The target is the putative beta-lactamase-inhibitor-like PepSY-like domain-containing protein from the Chryseobacterium group.

Target sequence: MKPIIYLCIFCLSIFTQAQEKEIPVDKVPQGISNYIKKHFPDSKIVKLTEENTKFGTEYNVSLDNKIELDFDHKNQLEDIESKSMQELPNSVVPKNVWDYAKANYLTQQIIGWEKENKKQRLDLSNGWVLEFNEKGIFLGIKK

Starting minibinder sequence: QESEEEREEIERRLNRMLERDYRELVEDLPEYGETTSYEQFRAMNENYYRGYLRRLFAERRQQ

This is the structural model for those sequences.
Amino acid sequence: MKPIIYLCIFCLSIFTQAQEKEIPVDKVPQGISNYIKKHFPDSKIVKLTEENTKFGTEYNVSLDNKIELDFDHKNQLEDIESKSMQELPNSVVPKNVWDYAKANYLTQQIIGWEKENKKQRLDLSNGWVLEFNEKGIFLGIKK
Amino acid sequence: QESEEEREEIERRLNRMLERDYRELVEDLPEYGETTSYEQFRAMNENYYRGYLRRLFAERRQQ
């Protein structure tokens, strides 16, 4: 009887991990640099990391005002957070999502926005998270 | 500033918008319809939609 040969990929045990890698800030993609110049004209990038994913390269950008930005493999903003709790500029959040939050949660600062899985989330300074669909229709809150 | 006729039209449009948006939302996110009724959705969104419609009608008066 002939032995059955199994293809084993365990020899990849030394395979390099798909991890974030800090790179020089002057290597920031132009589209991301332009986005930051437009929305944060008085800030500088202090840290740039890249992550290679199966869909392409994603970037995390840290600004000197403690804004953290994540861009997807198409260099589109996916996540933004104000680590200082300073309110985000309204220009980085979809207008209807921003307007809903300001109309209904007037006393709160908007300190985070993200998109994932056909939803958007908005972080308020009181720790509440507002959820919206892709079109910006309000779905509810997580307290 | 709003006429009675404008208020009535705003309410008709409000009802259509809420019903349409809930239907489209549940079609796109079926699990949302399992946890959130139309009445809950309406309660969360009604005043915001009404405010939008009031602004739209006010802009039309300023031409």

All structures and binding outcomes here are computational estimates, and none has been measured.

## Candidate 1

Y48, in the binder's third helix, rests against target D99, Y100 and A103. Would Y48W strengthen the predicted grip?

Prediction: Yes, greatly, and this becomes the parent sequence. W48 meets the same residues, and its broader ring probably covers this target helix more fully.

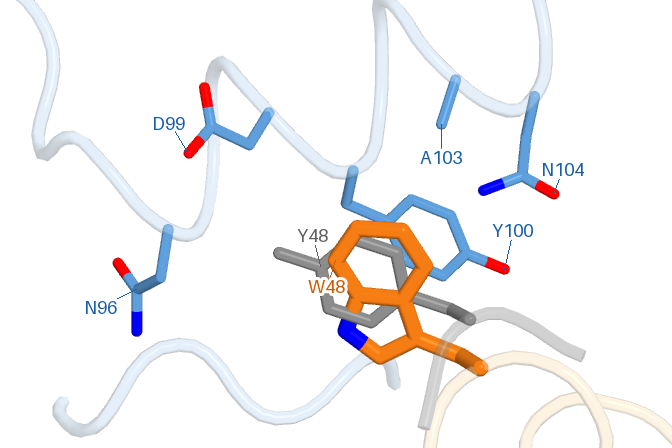
Y48W near target D99, Y100 and A103, with the old side chain gray, the new one orange and target residues blue. Each close-up shows one of several predicted models, with close polar atoms joined by dashes; the text counts only contacts that most of the models share.

## Candidate 2

Binder F41, in helix 3, lies against target I137. Which way does F41Y shift computed affinity?

Prediction: Sharply downward, so F41 stays. No reliable bound arrangement emerges. The added hydroxyl may be hard to accommodate beside a nonpolar isoleucine.

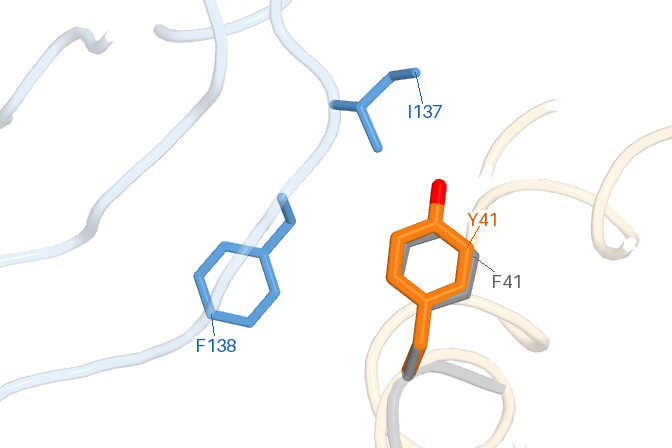
F41Y, laid onto the parent's pose, beside target I137 and F138.

## Candidate 3

Binder Y49, in helix 3, only grazes target I137. Is Y49A expected to bind better or worse than the parent sequence?

Prediction: Much worse, so Y49 stays. Alanine makes no lasting target contact. Losing so faint a contact hardly explains the drop; the ring may also support neighbouring binder side chains.

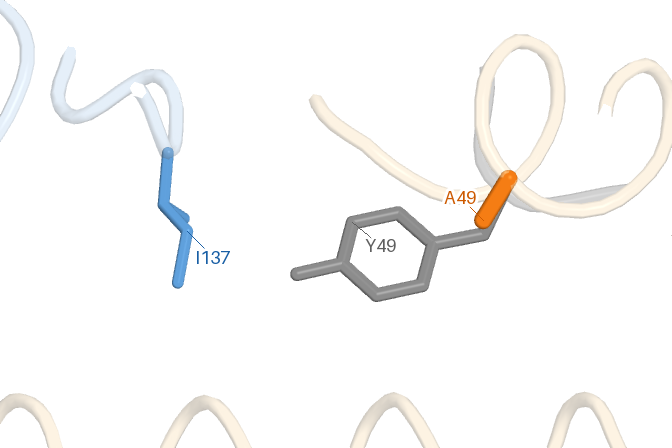
Y49A beside target I137.

## Candidate 4

Binder L25 in helix 1 touches target N133 and L139, while Y32 in helix 2 touches L139 and hydrogen-bonds to its backbone. In helix 3, F41 meets target I137, and M44 meets target F138, L139 and G140. What does L25Y/Y32H/F41M/M44L do to modelled binding?

Prediction: It impairs binding severely and is discarded. No convincing complex forms. Reshaping so much of the surface facing this hydrophobic stretch probably spoils the fit, but no single mutation can be blamed.

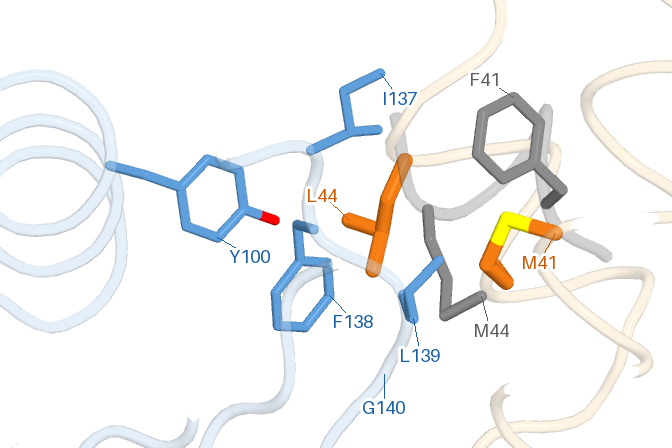
M44L and F41M near target Y100 and I137 through G140.

## Candidate 5

Binder L29, in the loop after helix 1, leans on target K118 and K119. Is L29F positive, negative or null for predicted affinity?

Prediction: Strongly negative, and the parent sequence stands. The binder's placement becomes uncertain. A rigid ring may fit poorly against the lysines' slender side chains.

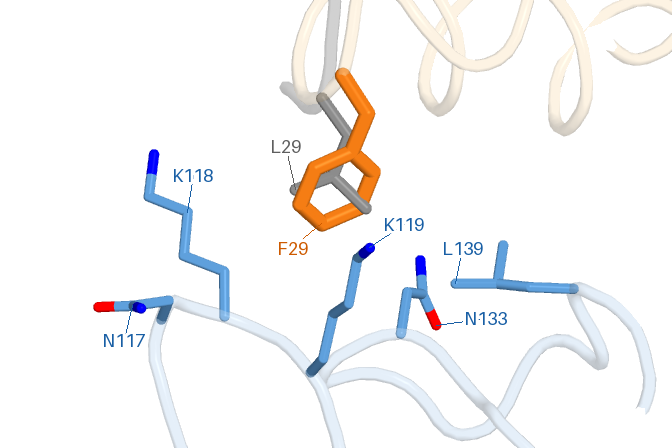
L29F near target K118, K119 and L139.

## Candidate 6

Binder W48 covers target D99, Y100 and A103. Is W48R modelled as affinity-enhancing, affinity-reducing or affinity-neutral?

Prediction: Affinity-reducing, by a wide margin, so it is dropped. Arginine still touches target Y100 and hydrogen-bonds to the backbones of target N96 and G136, but leaves D99 and A103. These polar bonds apparently cannot replace a broad aromatic face.

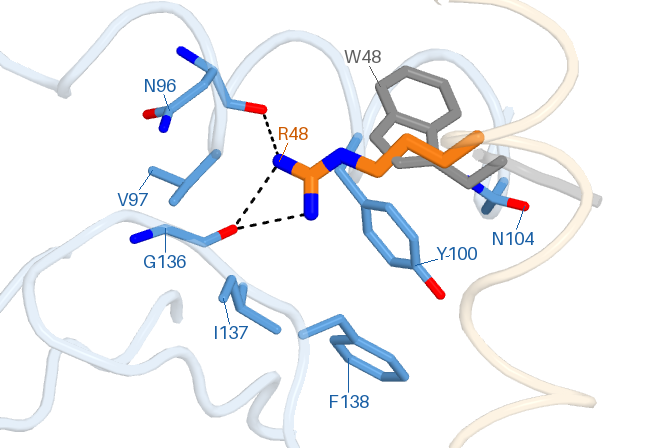
W48R near target N96, Y100 and G136.

## Candidate 7

Binder D21 in helix 1 touches target I137, L29 touches target K118 and K119, and W48 covers target D99, Y100 and A103. L56 in binder helix 3 has no persistent partner on the target. Would D21M/L29M/W48F/L56Q tighten the computed grip?

Prediction: Yes, and all four mutations enter the parent sequence. M21 keeps target I137, M29 meets target K119 and L139, F48 keeps tryptophan's partners, and Q56 stays off the interface. Binder E24 loses its salt bridge to target K135, and binder M44 loses contact with L139. The methionines plausibly suit nonpolar I137 and L139, though no mutation's contribution is isolated.

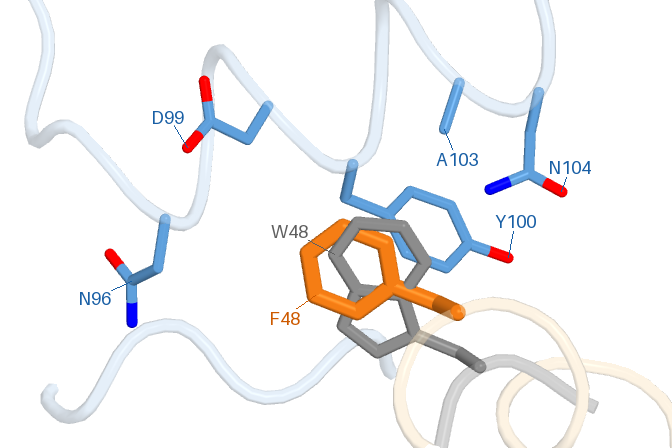
W48F near target D99, Y100 and A103.

## Candidate 8

Q1, at the binder's amino terminus, has no regular target contact. In which direction does Q1G move expected affinity?

Prediction: Neither; affinity is about the same, and Q1 stays. Glycine also leaves the target alone, which likely explains the indifference.

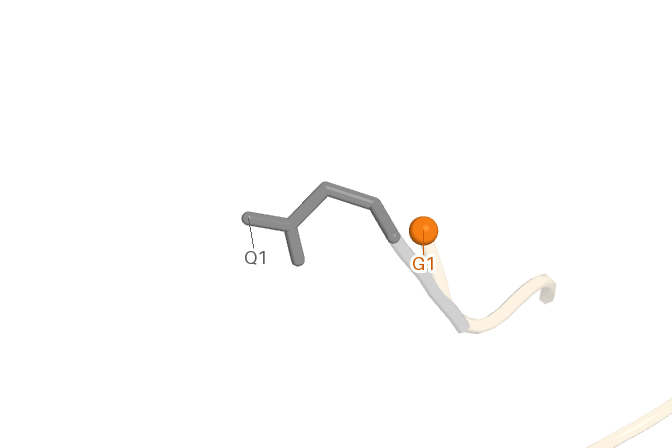
Q1G, with no target residue near enough to draw.

## Candidate 9

Binder Y32 rests on target L139 and hydrogen-bonds to its backbone. Should Y32I be expected to bind better or worse?

Prediction: Far worse, so Y32 stays. Isoleucine touches L139 but cannot supply the hydrogen bond, and binder M44 trades target G140 for L139. Nonpolar contact alone seems insufficient here.

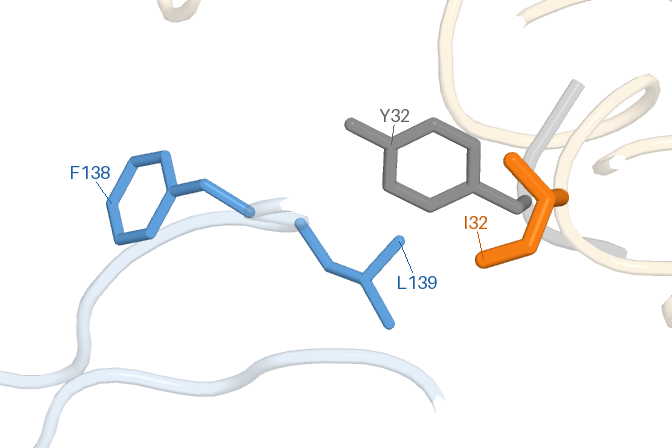
Y32I beside target F138 and L139.

## Candidate 10

Binder M44 lies against target F138 and G140, and its backbone hydrogen-bonds to target Y100. How does M44R affect predicted binding?

Prediction: It impairs binding greatly, so M44 stays. Arginine keeps these contacts and adds a hydrogen bond to the backbone of target L139, so the contacts do not explain the loss. Partly burying a charge may be the cost.

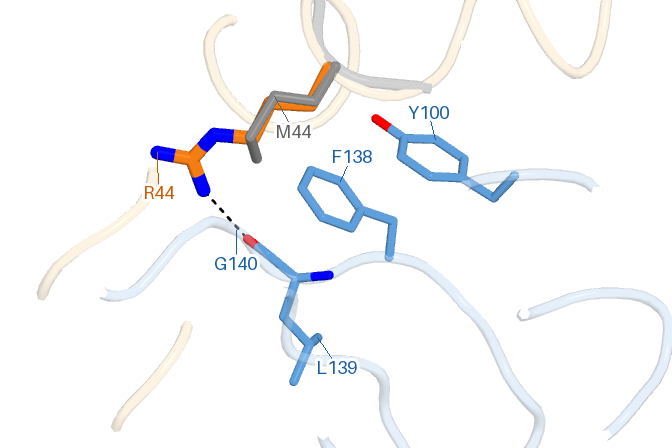
M44R among target Y100, F138, L139 and G140.

## Candidate 11

Neither binder Q1 nor N15, in helix 1, consistently reaches the target. Does Q1G/N15D rate as positive, negative or null for computed affinity?

Prediction: Null, most likely, and neither mutation is kept. Both new residues remain out of contact, so the added charge presumably matters little.

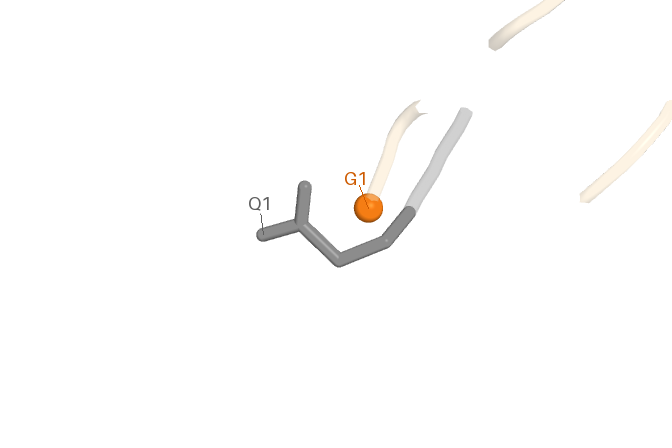
Q1G, with no target residue within drawing range.

## Candidate 12

Binder R13 in helix 1 and Y52 in helix 3 both lack stable target contacts. Does R13E/Y52K enhance, reduce or preserve modelled affinity?

Prediction: It enhances affinity, and both mutations join the parent sequence. K52 hydrogen-bonds to target N96, which also gains a hydrogen bond from binder Y49 and contact with binder F48. E13 stays off the interface. The polar network around N96 is the likelier cause, although the mutations are not tested separately.

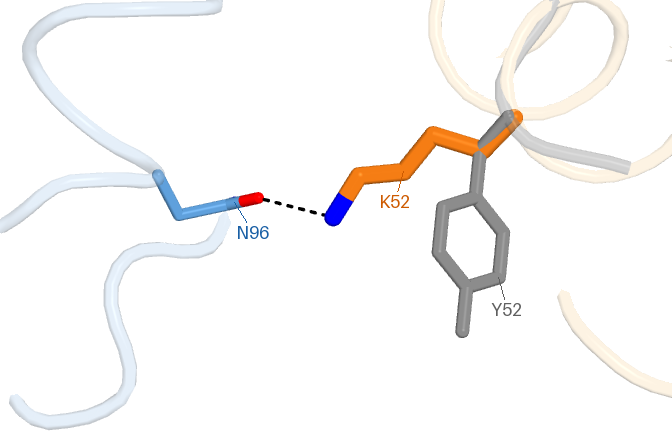
Y52K beside target N96.

## Candidate 13

Binder Y32 still holds target L139 through packing and a hydrogen bond to its backbone. Would Y32R strengthen the modelled grip?

Prediction: No, it weakens it greatly and is rejected. Arginine touches L139 and forms a salt bridge with target E131, but loses the hydrogen bond and sits near positively charged target K119. Binder E24 regains its bridge to target K135, while binder M44 leaves target G140. The missing bond and charge repulsion probably outweigh the bridges.

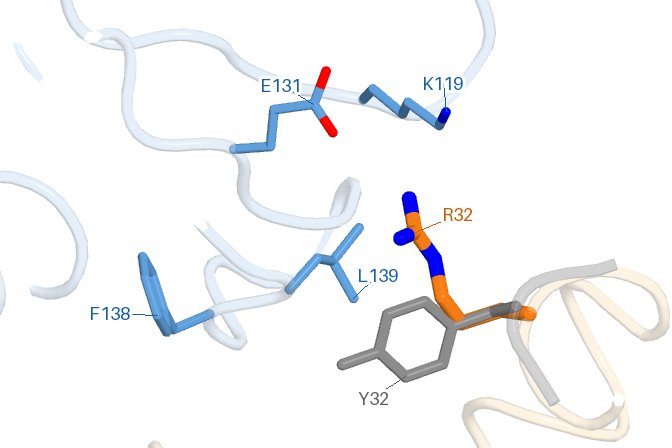
Y32R near target K119, E131 and L139.

## Candidate 14

Binder M29 touches target K119 and L139, and N45 in binder helix 3 hydrogen-bonds to the backbone of target F138. Which way does M29E/N45H send predicted affinity?

Prediction: Steeply downward, so neither is kept. E29 forms a salt bridge with K119 but gives up L139, while H45 keeps the backbone bond and also presses on F138. Binder M44 loses target G140, and binder F48 and Y49 lose target N96. Reduced nonpolar contact at position 29 or crowding by histidine could be responsible.

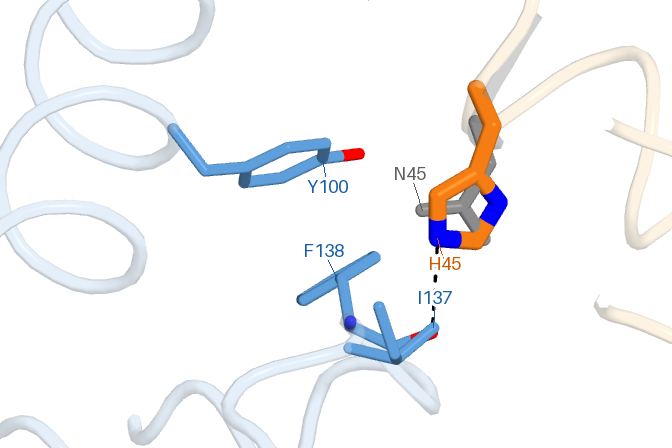
N45H near target Y100, I137 and F138.

## Candidate 15

Binder Y32 offers target L139 both a ring and a hydrogen bond. Is Y32E predicted to bind better or worse than the parent sequence?

Prediction: Worse, so tyrosine remains. Glutamate touches L139 and forms a salt bridge with target K119, but lacks the backbone bond. Binder E24 again pairs with target K135, and binder M44 loses target G140. Favorable charge may only partly compensate for losing tyrosine.

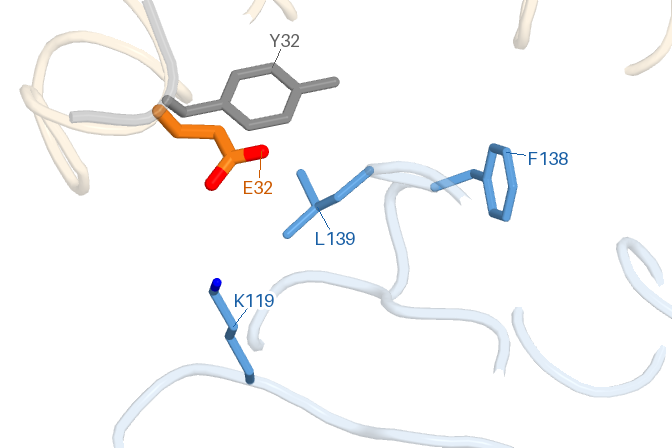
Y32E near target K119, F138 and L139.

## Candidate 16

In binder helix 1, E24 brushes target K135, and L25 touches target N133 and L139. Binder N45 bonds to the backbone of target F138, and binder F48 covers target N96, D99, Y100 and A103. What does E24R/L25I/N45D/F48W do to computed binding?

Prediction: It impairs binding heavily, and the parent sequence stands. No dependable binding mode appears. Tryptophan serves well at position 48 in an earlier parent, so suspicion falls elsewhere: aspartate cannot donate a side-chain hydrogen bond as asparagine can, and arginine might repel K135. The cause remains unresolved.

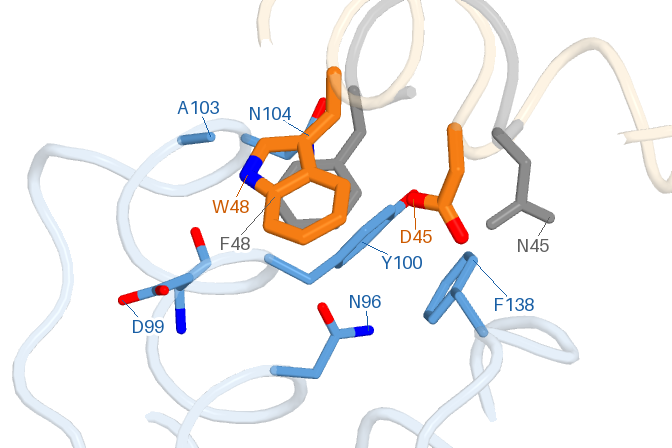
F48W and N45D, laid onto the parent's pose, near target D99, Y100, A103 and F138.

## Candidate 17

Binder F48 spans target N96, D99, Y100 and A103, and binder Y49 hydrogen-bonds to N96. Is F48I/Y49F expected to be affinity-enhancing, affinity-reducing or affinity-neutral?

Prediction: Strongly affinity-reducing, and it is set aside. I48 reaches only Y100, F49 has no lasting target contact, and binder K52 also loses its bond to N96. Removing the ring at 48 and the hydroxyl at 49 probably undoes this patch, in unknown proportions.

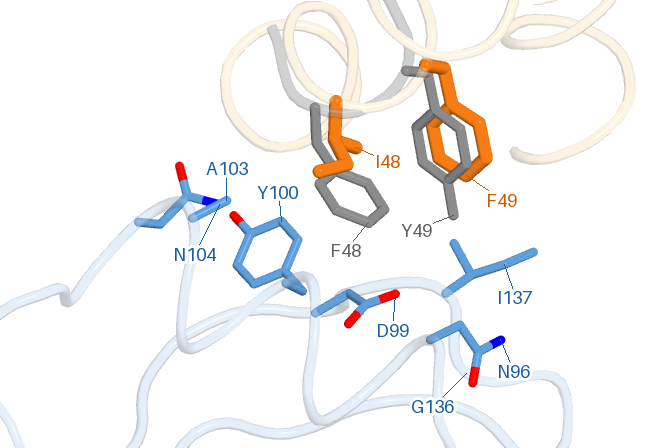
F48I/Y49F near target N96, D99, Y100 and A103.

## What the predictions favor

The best design is candidate 12, which carries R13E/D21M/L29M/Y48F/Y52K/L56Q relative to the start. It is predicted to bind far better than the starting design, with a confidently modelled interface.

Final sequence: QESEEEREEIERELNRMLERMYRELVEDMPEYGETTSYEQFRAMNENFYRGKLRRQFAERRQQ

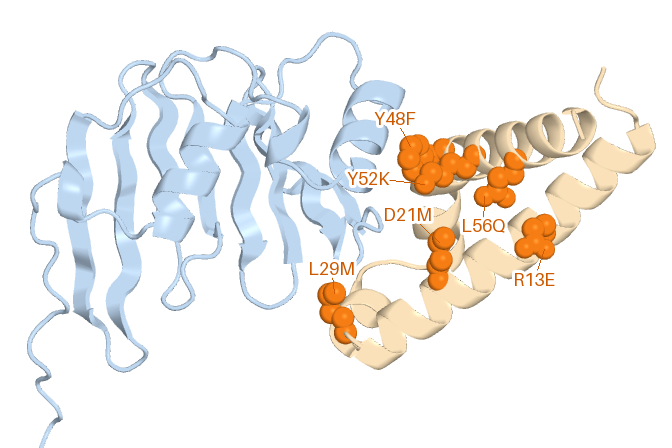
The final complex, with the target pale blue, the binder pale orange and side chains that differ from the start as orange spheres.

The predictions favor nonpolar cover over target I137 through G140, supplied by binder M21, L25, M29, F41 and M44. Within that cover, they favor neutral side chains that hydrogen-bond to the target's backbone: binder Y32 to L139 and binder N45 to F138. Against the target helix from N96 to A103, they favor an aromatic ring at binder position 48, phenylalanine or tryptophan, with binder Y49 and K52 offering hydrogen bonds to N96.

On the binder, they argue against replacing Y32, adding a hydroxyl at 41, placing phenylalanine at 29, trimming Y49 to alanine or putting arginine at 44 or 48. In these models, new salt bridges do not make up for lost packing or a lost backbone hydrogen bond.